Mutating an antibody Fv against an ASCH domain-containing protein

The binder covers a patch of strands and adjoining loops on an ASCH domain-containing protein from Oscillatoriales, a surface where hydrophobic side chains and exposed backbone lie among charges of both signs. The sequence shown may be a single domain of that protein. All structures and binding effects described here are computed, and however plausible they seem, none has been measured.

Target: MESTQAIQDVKEITFPATVVSIINRYKLAINRGTIHGLKEGQRVLVYRMSEEELRDPNSGESLGYLEIVKGKGRIIHVQEKISTIESDQKQFRRMATKRTGLYGSGEEVMETLDELIPFEDPEVGDMVKPI

Starting Fv: VH: DVQLQESGPSLVKPSQTLSLTCSVTGDSISSHLSSWIRKFPGNRLEYMGYVSYTGITNYNPSLKSRISITRDTSKNQYYLDLNSVTTEDTATYYCANQNYGYWGQGTLVTVSA VL: DIVLTQSPATLSVTPGNSVSLSCRASQSVDDVLHWYQQKSHESPRLLIKYDDELESGIPSRFSGSGSGTDFTLSINSVETEDFGMYFCQQTRSRPYTFGGGTKLEIK

This is the structural model for those sequences.
Amino acid sequence: MESTQAIQDVKEITFPATVVSIINRYKLAINRGTIHGLKEGQRVLVYRMSEEELRDPNSGESLGYLEIVKGKGRIIHVQEKISTIESDQKQFRRMATKRTGLYGSGEEVMETLDELIPFEDPEVGDMVKPI
Amino acid sequence: DVQLQESGPSLVKPSQTLSLTCSVTGDSISSHLSSWIRKFPGNRLEYMGYVSYTGITNYNPSLKSRISITRDTSKNQYYLDLNSVTTEDTATYYCANQNYGYWGQGTLVTVSA
Amino acid sequence: DIVLTQSPATLSVTPGNSVSLSCRASQSVDDVLHWYQQKSHESPRLLIKYDDELESGIPSRFSGSGSGTDFTLSINSVETEDFGMYFCQQTRSRPYTFGGGTKLEIK
């Protein structure tokens, strides 16, 4: 029957997944979950495809389309059909912080902080794949 | 540079369908989420809906039964159809790629008998 | 629907002074809050995305702050070109919504 075969043909390809909600600039919801075999801790790439086909300048061979990377992260929560991914990229940043000294005086010191890098311009419809 | 341009009628009669076209140059509609937003008299903005670059639509529930957003990637255009309009649909209509800050100039559509 | 309430509705300022515009959400939008400027007969212009990320080409006198439900757009030393309407928008939850706007006008 057409509807039975259509259901079998719609059997989901696990990846690429699709961003369906932007929770914040560091957290995205995707349309894959436990029924697709996703597990917490799996690392992923968030990207979109460029429209420009690239070719080898020497041979003329098509190399395909450039992935425009929005960021990297990992699955932090998995539901039946949805997973939440969080950016896991960090950048080194030096900043002055104020600290109360032993004698009660405040003074600035330079500290190194690891800050998470947000996803770059995340959009509903962005693609997600394992890395 | 990316440019978006709305086109379509400026006057539509009640009960008719409002049909607008957004023509995009300088980038592809297959690369970005394509939106329609309208601004009513009195400066109230309403997000009408989008079509994603994979073809998935999402509509404001206030318009769900009346709105359709479609696209033609070969023409690099996307479209708004708003059925059964009333005078309350009089507004300036914008097409937009909001995440990247690109908006059309807007087109005023008046719904009047 | 998430309601964004902007205040004040109208803000009169002498050029050179600094101002703050408020946007309050009816429920948390985390940092998924954006600011637009719209001058007469122009389309909206994106100023700030994700609460505090200044859009390329926007003067540094504009800044955003806040999170959750309370957000502020600040303009240091307002210039004559800054007068117009300012809107906040959330894209955290569908349907996406805009605030009612603040009109910034010359005093």

Residues are numbered sequentially along each chain, not by an antibody scheme. Binder residues are marked heavy-chain or light-chain, and all others belong to the target. At the start, the light chain lies mainly over V20 to R25 and reaches D121 and P122, while the heavy chain meets R48, E51 and P122 to D126. Each trial mutates the best design so far, called the template.

Trial 1. Heavy-chain S30T + heavy-chain Y100L + light-chain S93V alters a serine that grazes E51, a tyrosine at the fringe of R48, K70, D121 and E123, and a serine with no lasting contact. The predicted effect is neutral, and the template stays. Heavy-chain T30 hydrogen-bonds to E51 and heavy-chain H32 to E123, while the new leucine and valine make no stable contact. Light-chain D31 and Y50 loosen their hold on R25 and P122, respectively, so gains and losses may cancel.

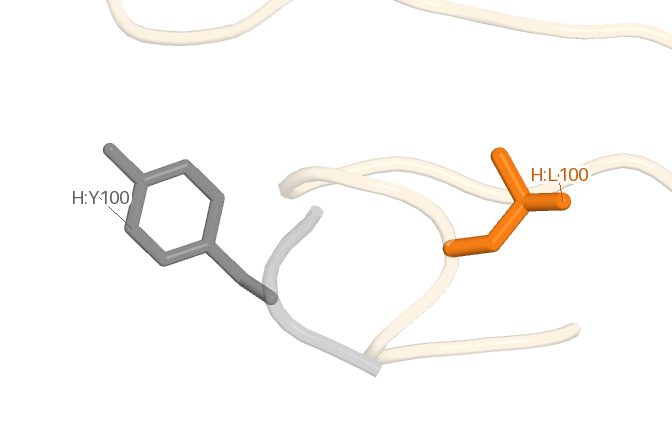
Heavy-chain Y100L, with the old binder overlaid on the new pose and no target residue near enough to draw; close-ups show old side chains in gray, new ones in orange and target residues in blue. Only one of the repeated predictions is pictured each time, with dashes for its possible hydrogen bonds; the discussion ignores those that don't recur across predictions.

Trial 2. Heavy-chain Q98R replaces a CDR-H3 glutamine that has no persistent contact with the target. The variant is more likely to bind, by the model, and becomes the template. The arginine only brushes E123, and heavy-chain N99 stops resting against that glutamate. Attraction between opposite charges, which acts beyond direct contact, is a plausible reason.

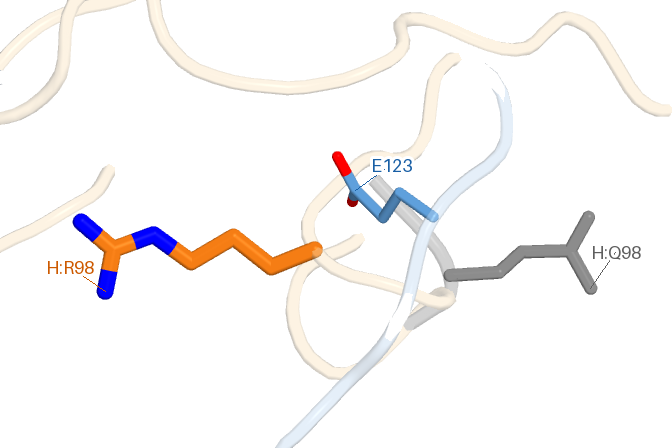
Heavy-chain Q98R beside target E123, with the old binder overlaid on the new pose.

Trial 3. Heavy-chain H32R + Y100N + G101K changes a histidine that lightly touches R48 and E123, along with two CDR-H3 residues that hold no contact in this template. The predicted effect is positive, and all three mutations are carried forward. Heavy-chain R32 lies against R48, bringing its positive charge close to those of R48 and K70, while the other two remain unengaged. These contacts do not explain the gain, and no single mutation can be credited.

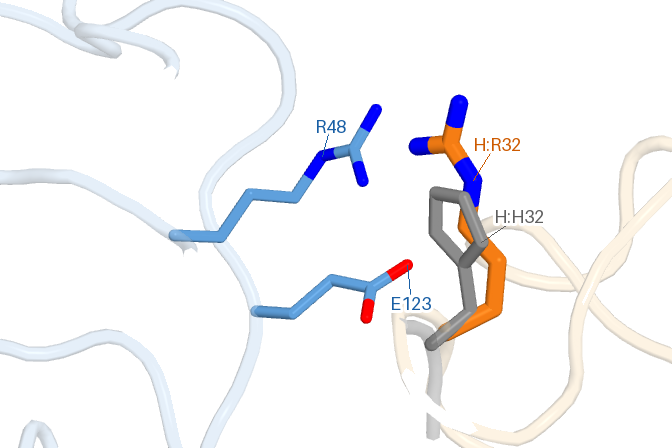
Heavy-chain H32R with target R48 and E123.

Trial 4. Heavy-chain Y53S removes a CDR-H2 ring that rests against R48, G125 and D126 and hydrogen-bonds to D126. By the model, this design is more likely to bind, so the serine is kept. It trades the tyrosine's contacts for a hydrogen bond to the G125 backbone. A small polar side chain may fit this stretch of backbone more comfortably than a bulky ring.

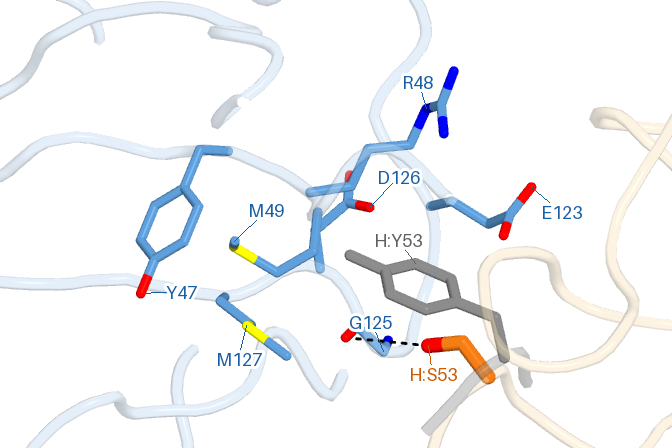
Heavy-chain Y53S among target residues including R48, G125 and D126.

Trial 5. Light-chain R92K exchanges a CDR-L3 arginine that lies along I23 and hydrogen-bonds to its backbone. The predicted effect is negative, and the arginine stays. Lysine only grazes I23, and light-chain D30 loses its close fit with N24. Since the charge is unchanged, arginine's longer reach and flat guanidinium group probably account for the difference.

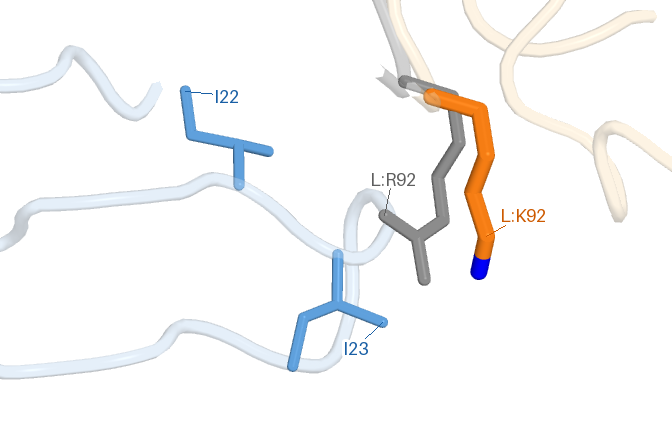
Light-chain R92K near target I22 and I23.

Trial 6. Heavy-chain I56L swaps a CDR-H2 isoleucine, which does not engage the target, for its isomer. The variant is about as likely to bind as the template, by the model, and is not adopted. Leucine makes no lasting contact either, so the altered branching probably has nothing on the target to act upon.

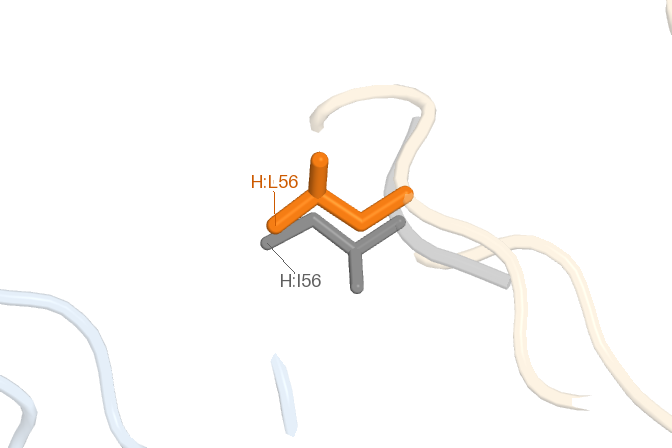
Heavy-chain I56L, with no target residue near enough to draw.

Trial 7. Light-chain D30Q + D31F + V32I rewrites part of CDR-L1, where the first aspartate hydrogen-bonds to N24, the second forms a salt bridge with R25, and the valine touches N24. The predicted effect is strongly negative, and the template is retained. Glutamine disengages, while phenylalanine and isoleucine sit against N24. Light-chain Y50 also loses its hydrogen bond to R25, and light-chain R92 lets go of I23. Removing two acidic groups near R25 is a likely cause, though the mutations are not separated.

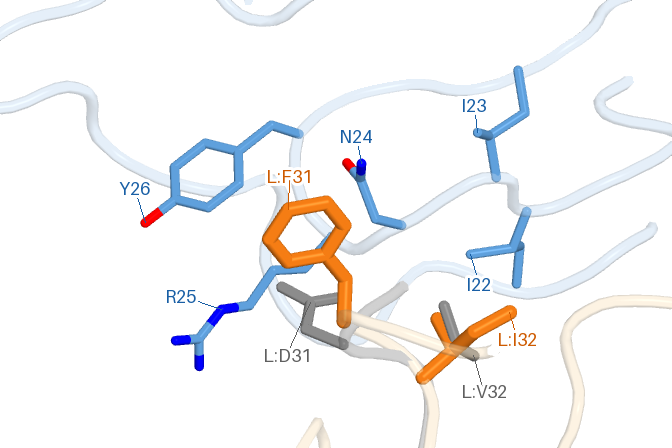
Light-chain V32I and D31F beside target I22 through Y26.

Trial 8. Heavy-chain S31R lengthens a CDR-H1 residue that skims R48, M49, E51 and E123. Predicted binding is essentially unchanged, so the serine remains. The arginine stretches across M49, S50 and E51 and hydrogen-bonds to the backbone of the first two. The cost of ordering a long, flexible side chain may offset these additions.

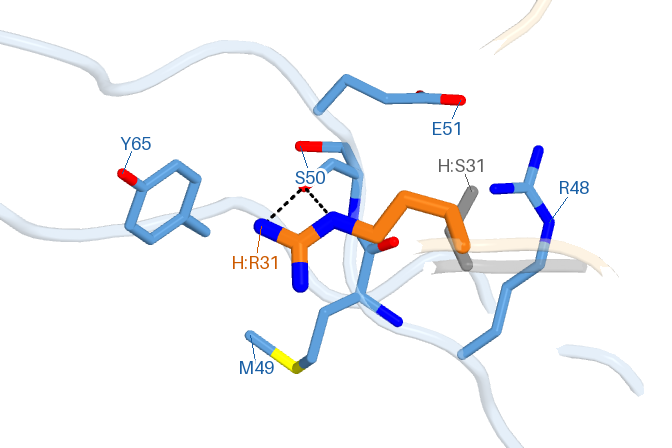
Heavy-chain S31R with target R48, M49, S50, E51 and Y65.

Trial 9. Light-chain T91G strips the side chain from a CDR-L3 residue in slight contact with I22. The model makes this variant more likely to bind, and it becomes the template. Glycine remains marginal to I22, but light-chain V32 switches from N24 to I22, while light-chain R92 gives up its hydrogen bond to I23. The freed space may let the valine settle against a hydrophobic partner that suits it better than asparagine.

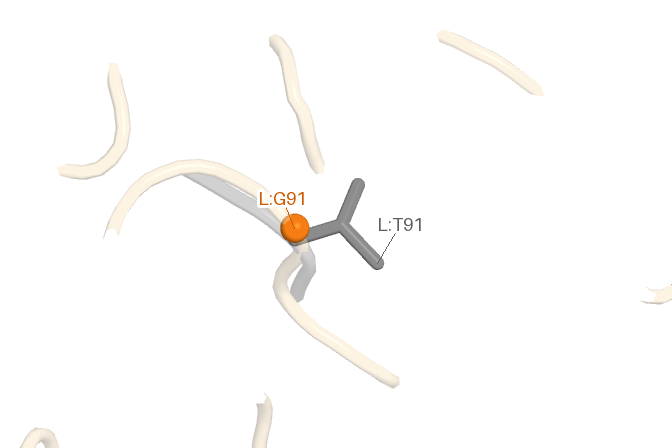
Light-chain T91G, with no target residue near enough to draw.

Trial 10. Light-chain V32L enlarges the valine that now rests against I22. The result is less likely to bind, by the model, and valine is retained. Leucine reaches both I22 and N24, but light-chain Y50 loses contact with I22, light-chain E53 fits less closely against R25, and heavy-chain N99 loses its hydrogen bond to the P122 backbone. The extra bulk seems to push neighboring contacts apart.

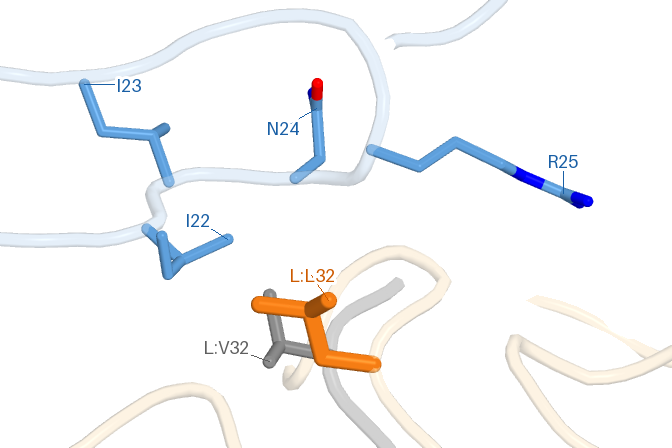
Light-chain V32L facing target I22, I23, N24 and R25.

Trial 11. Light-chain D30Y + V32I + R94K replaces the aspartate bonded to N24, the valine against I22 and an arginine that hydrogen-bonds to the V20 backbone. The predicted effect is large and negative, leaving the template in place. The model cannot place this variant reliably, so its contacts are unknown. As in trial 7, light-chain D30 and V32 change together, which casts suspicion on them without isolating either.

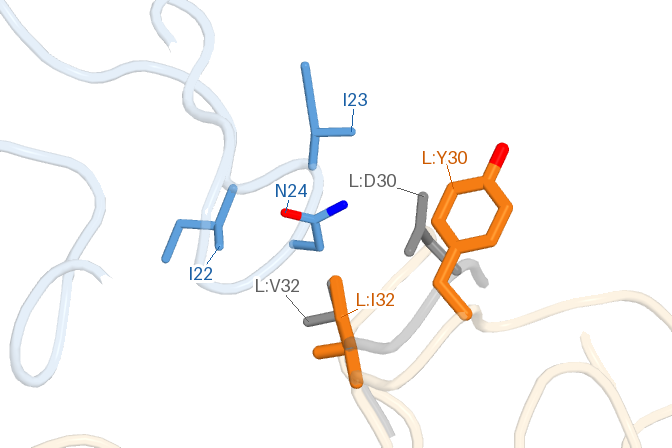
Light-chain V32I and D30Y near target I22, I23 and N24.

Trial 12. Light-chain R92K is applied to the current template, where the arginine lies against I23 without its former hydrogen bond. The predicted effect is again negative, and the mutation is dropped. Lysine keeps the I23 contact, but light-chain V32 parts from I22 and heavy-chain D27 approaches the similarly charged E51. The lost hydrogen bond of trial 5 cannot explain both results; arginine may instead help seat the neighboring CDR-L1 loop, which loses a contact each time.

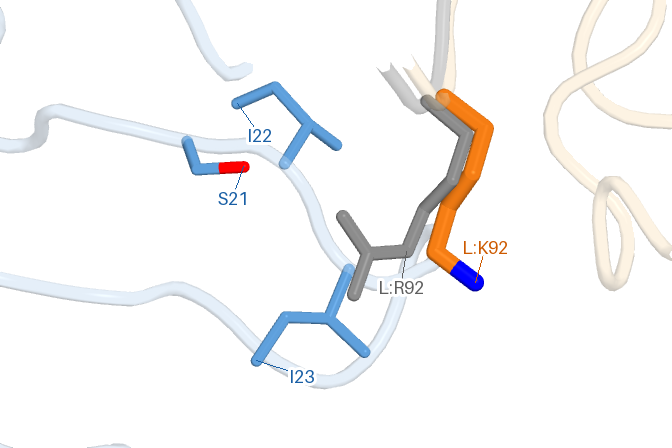
Light-chain R92K with target S21, I22 and I23.

Trial 13. Heavy-chain L33I + light-chain D31Q + light-chain Y50R alters three well-connected residues. The leucine touches E123 and V124, and its backbone hydrogen-bonds to E123; the aspartate meets N24 and pairs with R25; the tyrosine spans I22, R25 and P122. By the model, the variant is far less likely to bind, and it is discarded. No dependable pose emerges. Removing a negative charge and adding a positive one beside R25 could be responsible, although the heavy-chain mutation may contribute.

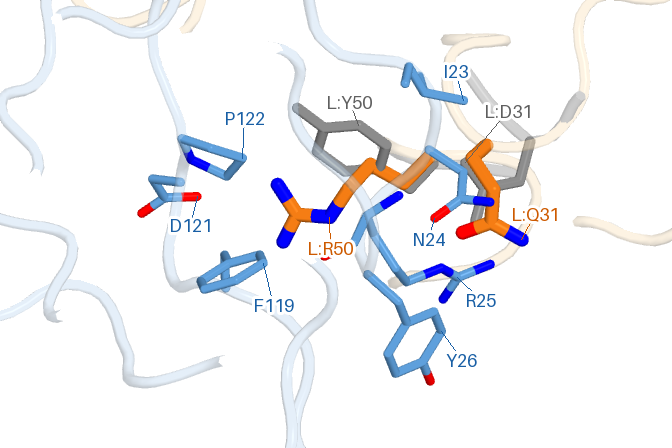
Light-chain Y50R and D31Q, overlaid on the earlier design's pose, with target residues including N24, R25 and P122.

Trial 14. Heavy-chain R32Q + heavy-chain N99L + light-chain R92W changes the residues that meet R48, the P122 backbone and I23, respectively. The predicted effect is sharply negative, so none is kept. The binder's position is too uncertain to read contacts from. Leucine's side chain cannot hydrogen-bond as asparagine's does, and tryptophan may crowd I23, but the share of each mutation is unknown.

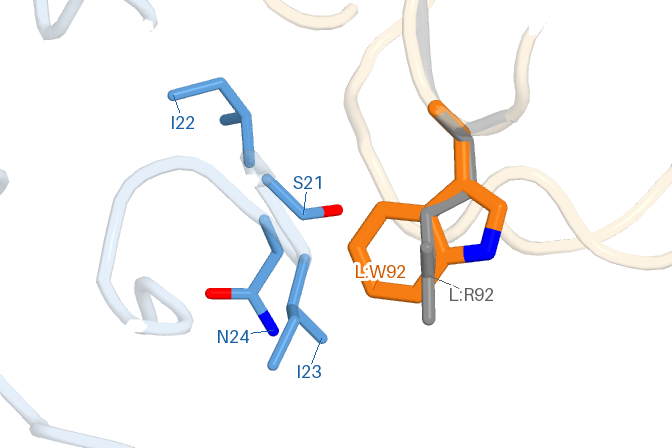
Light-chain R92W, overlaid on the earlier design's pose, with target S21 through N24.

Trial 15. Heavy-chain S28G + heavy-chain N99G + light-chain Y50Q replaces a serine touching E51, the asparagine bonded to P122 and the tyrosine spanning I22, R25 and P122. This combination is much less likely to bind, by the model, and the template stands. Here too the model finds no trustworthy arrangement. Losing both the amide and the aromatic ring may leave P122 unsupported, though no trial tests either loss alone.

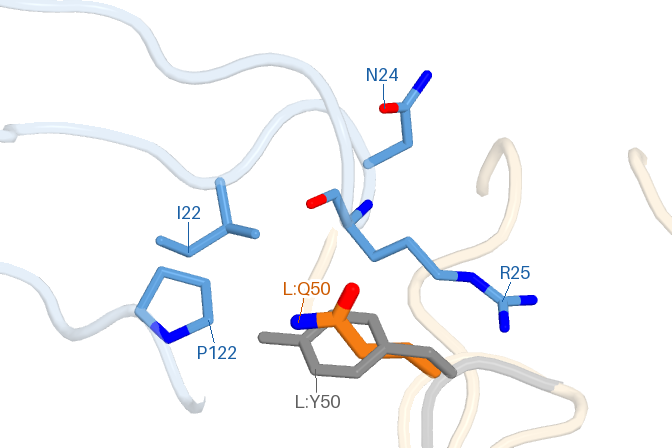
Light-chain Y50Q, overlaid on the earlier design's pose, with target I22, N24, R25 and P122.

Trial 16. Heavy-chain I56L is made on the present template, in which the isoleucine still has no lasting target contact. The predicted effect is negligible, and isoleucine stays. Leucine is equally unengaged, consistent with trial 6 and with a position outside the interface.

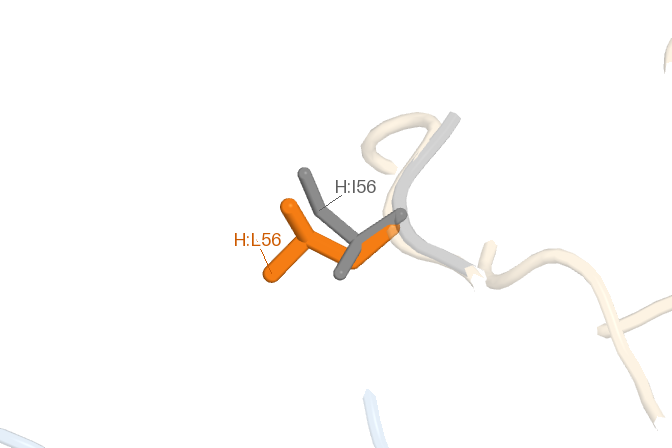
Heavy-chain I56L, with no target residue within drawing range.

The best design overall comes from trial 9 and carries heavy-chain H32R + Y53S + Q98R + Y100N + G101K together with light-chain T91G. By the model, it is far more likely to bind than the starting Fv, and its interface is predicted with confidence.

Final Fv: VH: DVQLQESGPSLVKPSQTLSLTCSVTGDSISSRLSSWIRKFPGNRLEYMGYVSSTGITNYNPSLKSRISITRDTSKNQYYLDLNSVTTEDTATYYCANRNNKYWGQGTLVTVSA VL: DIVLTQSPATLSVTPGNSVSLSCRASQSVDDVLHWYQQKSHESPRLLIKYDDELESGIPSRFSGSGSGTDFTLSINSVETEDFGMYFCQQGRSRPYTFGGGTKLEIK

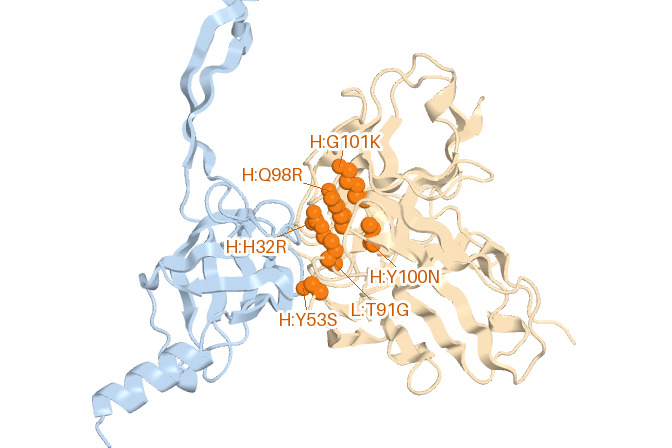
The final complex, with the target in pale blue, the binder in pale orange and the side chains that differ from the start as orange spheres.

For this target, the predictions favor an acidic surround for R25, supplied by light-chain D31, D52 and E53, with the ring of light-chain Y50 bridging I22, R25 and P122. Nearby, light-chain D30 hydrogen-bonds to N24, light-chain R94 bonds to the V20 backbone, and light-chain K49 pairs with D121. Heavy-chain N99 offers a hydrogen bond to the P122 backbone, while heavy-chain L33 and Y50 provide hydrophobic cover for V124. These roles rest on modelled contacts and, where tested, on combined mutations.

Single mutations give firmer guidance. The predictions favor valine over leucine at light-chain 32 against I22, glycine at light-chain 91, arginine over lysine at light-chain 92 along I23, serine over tyrosine at heavy-chain 53, and arginine at heavy-chain 98 near E123. They argue against crowding I22, stripping acidic groups from around N24 and R25, or replacing several central contacts at once. Added contacts at the edge near M49 and E51 bring no predicted gain.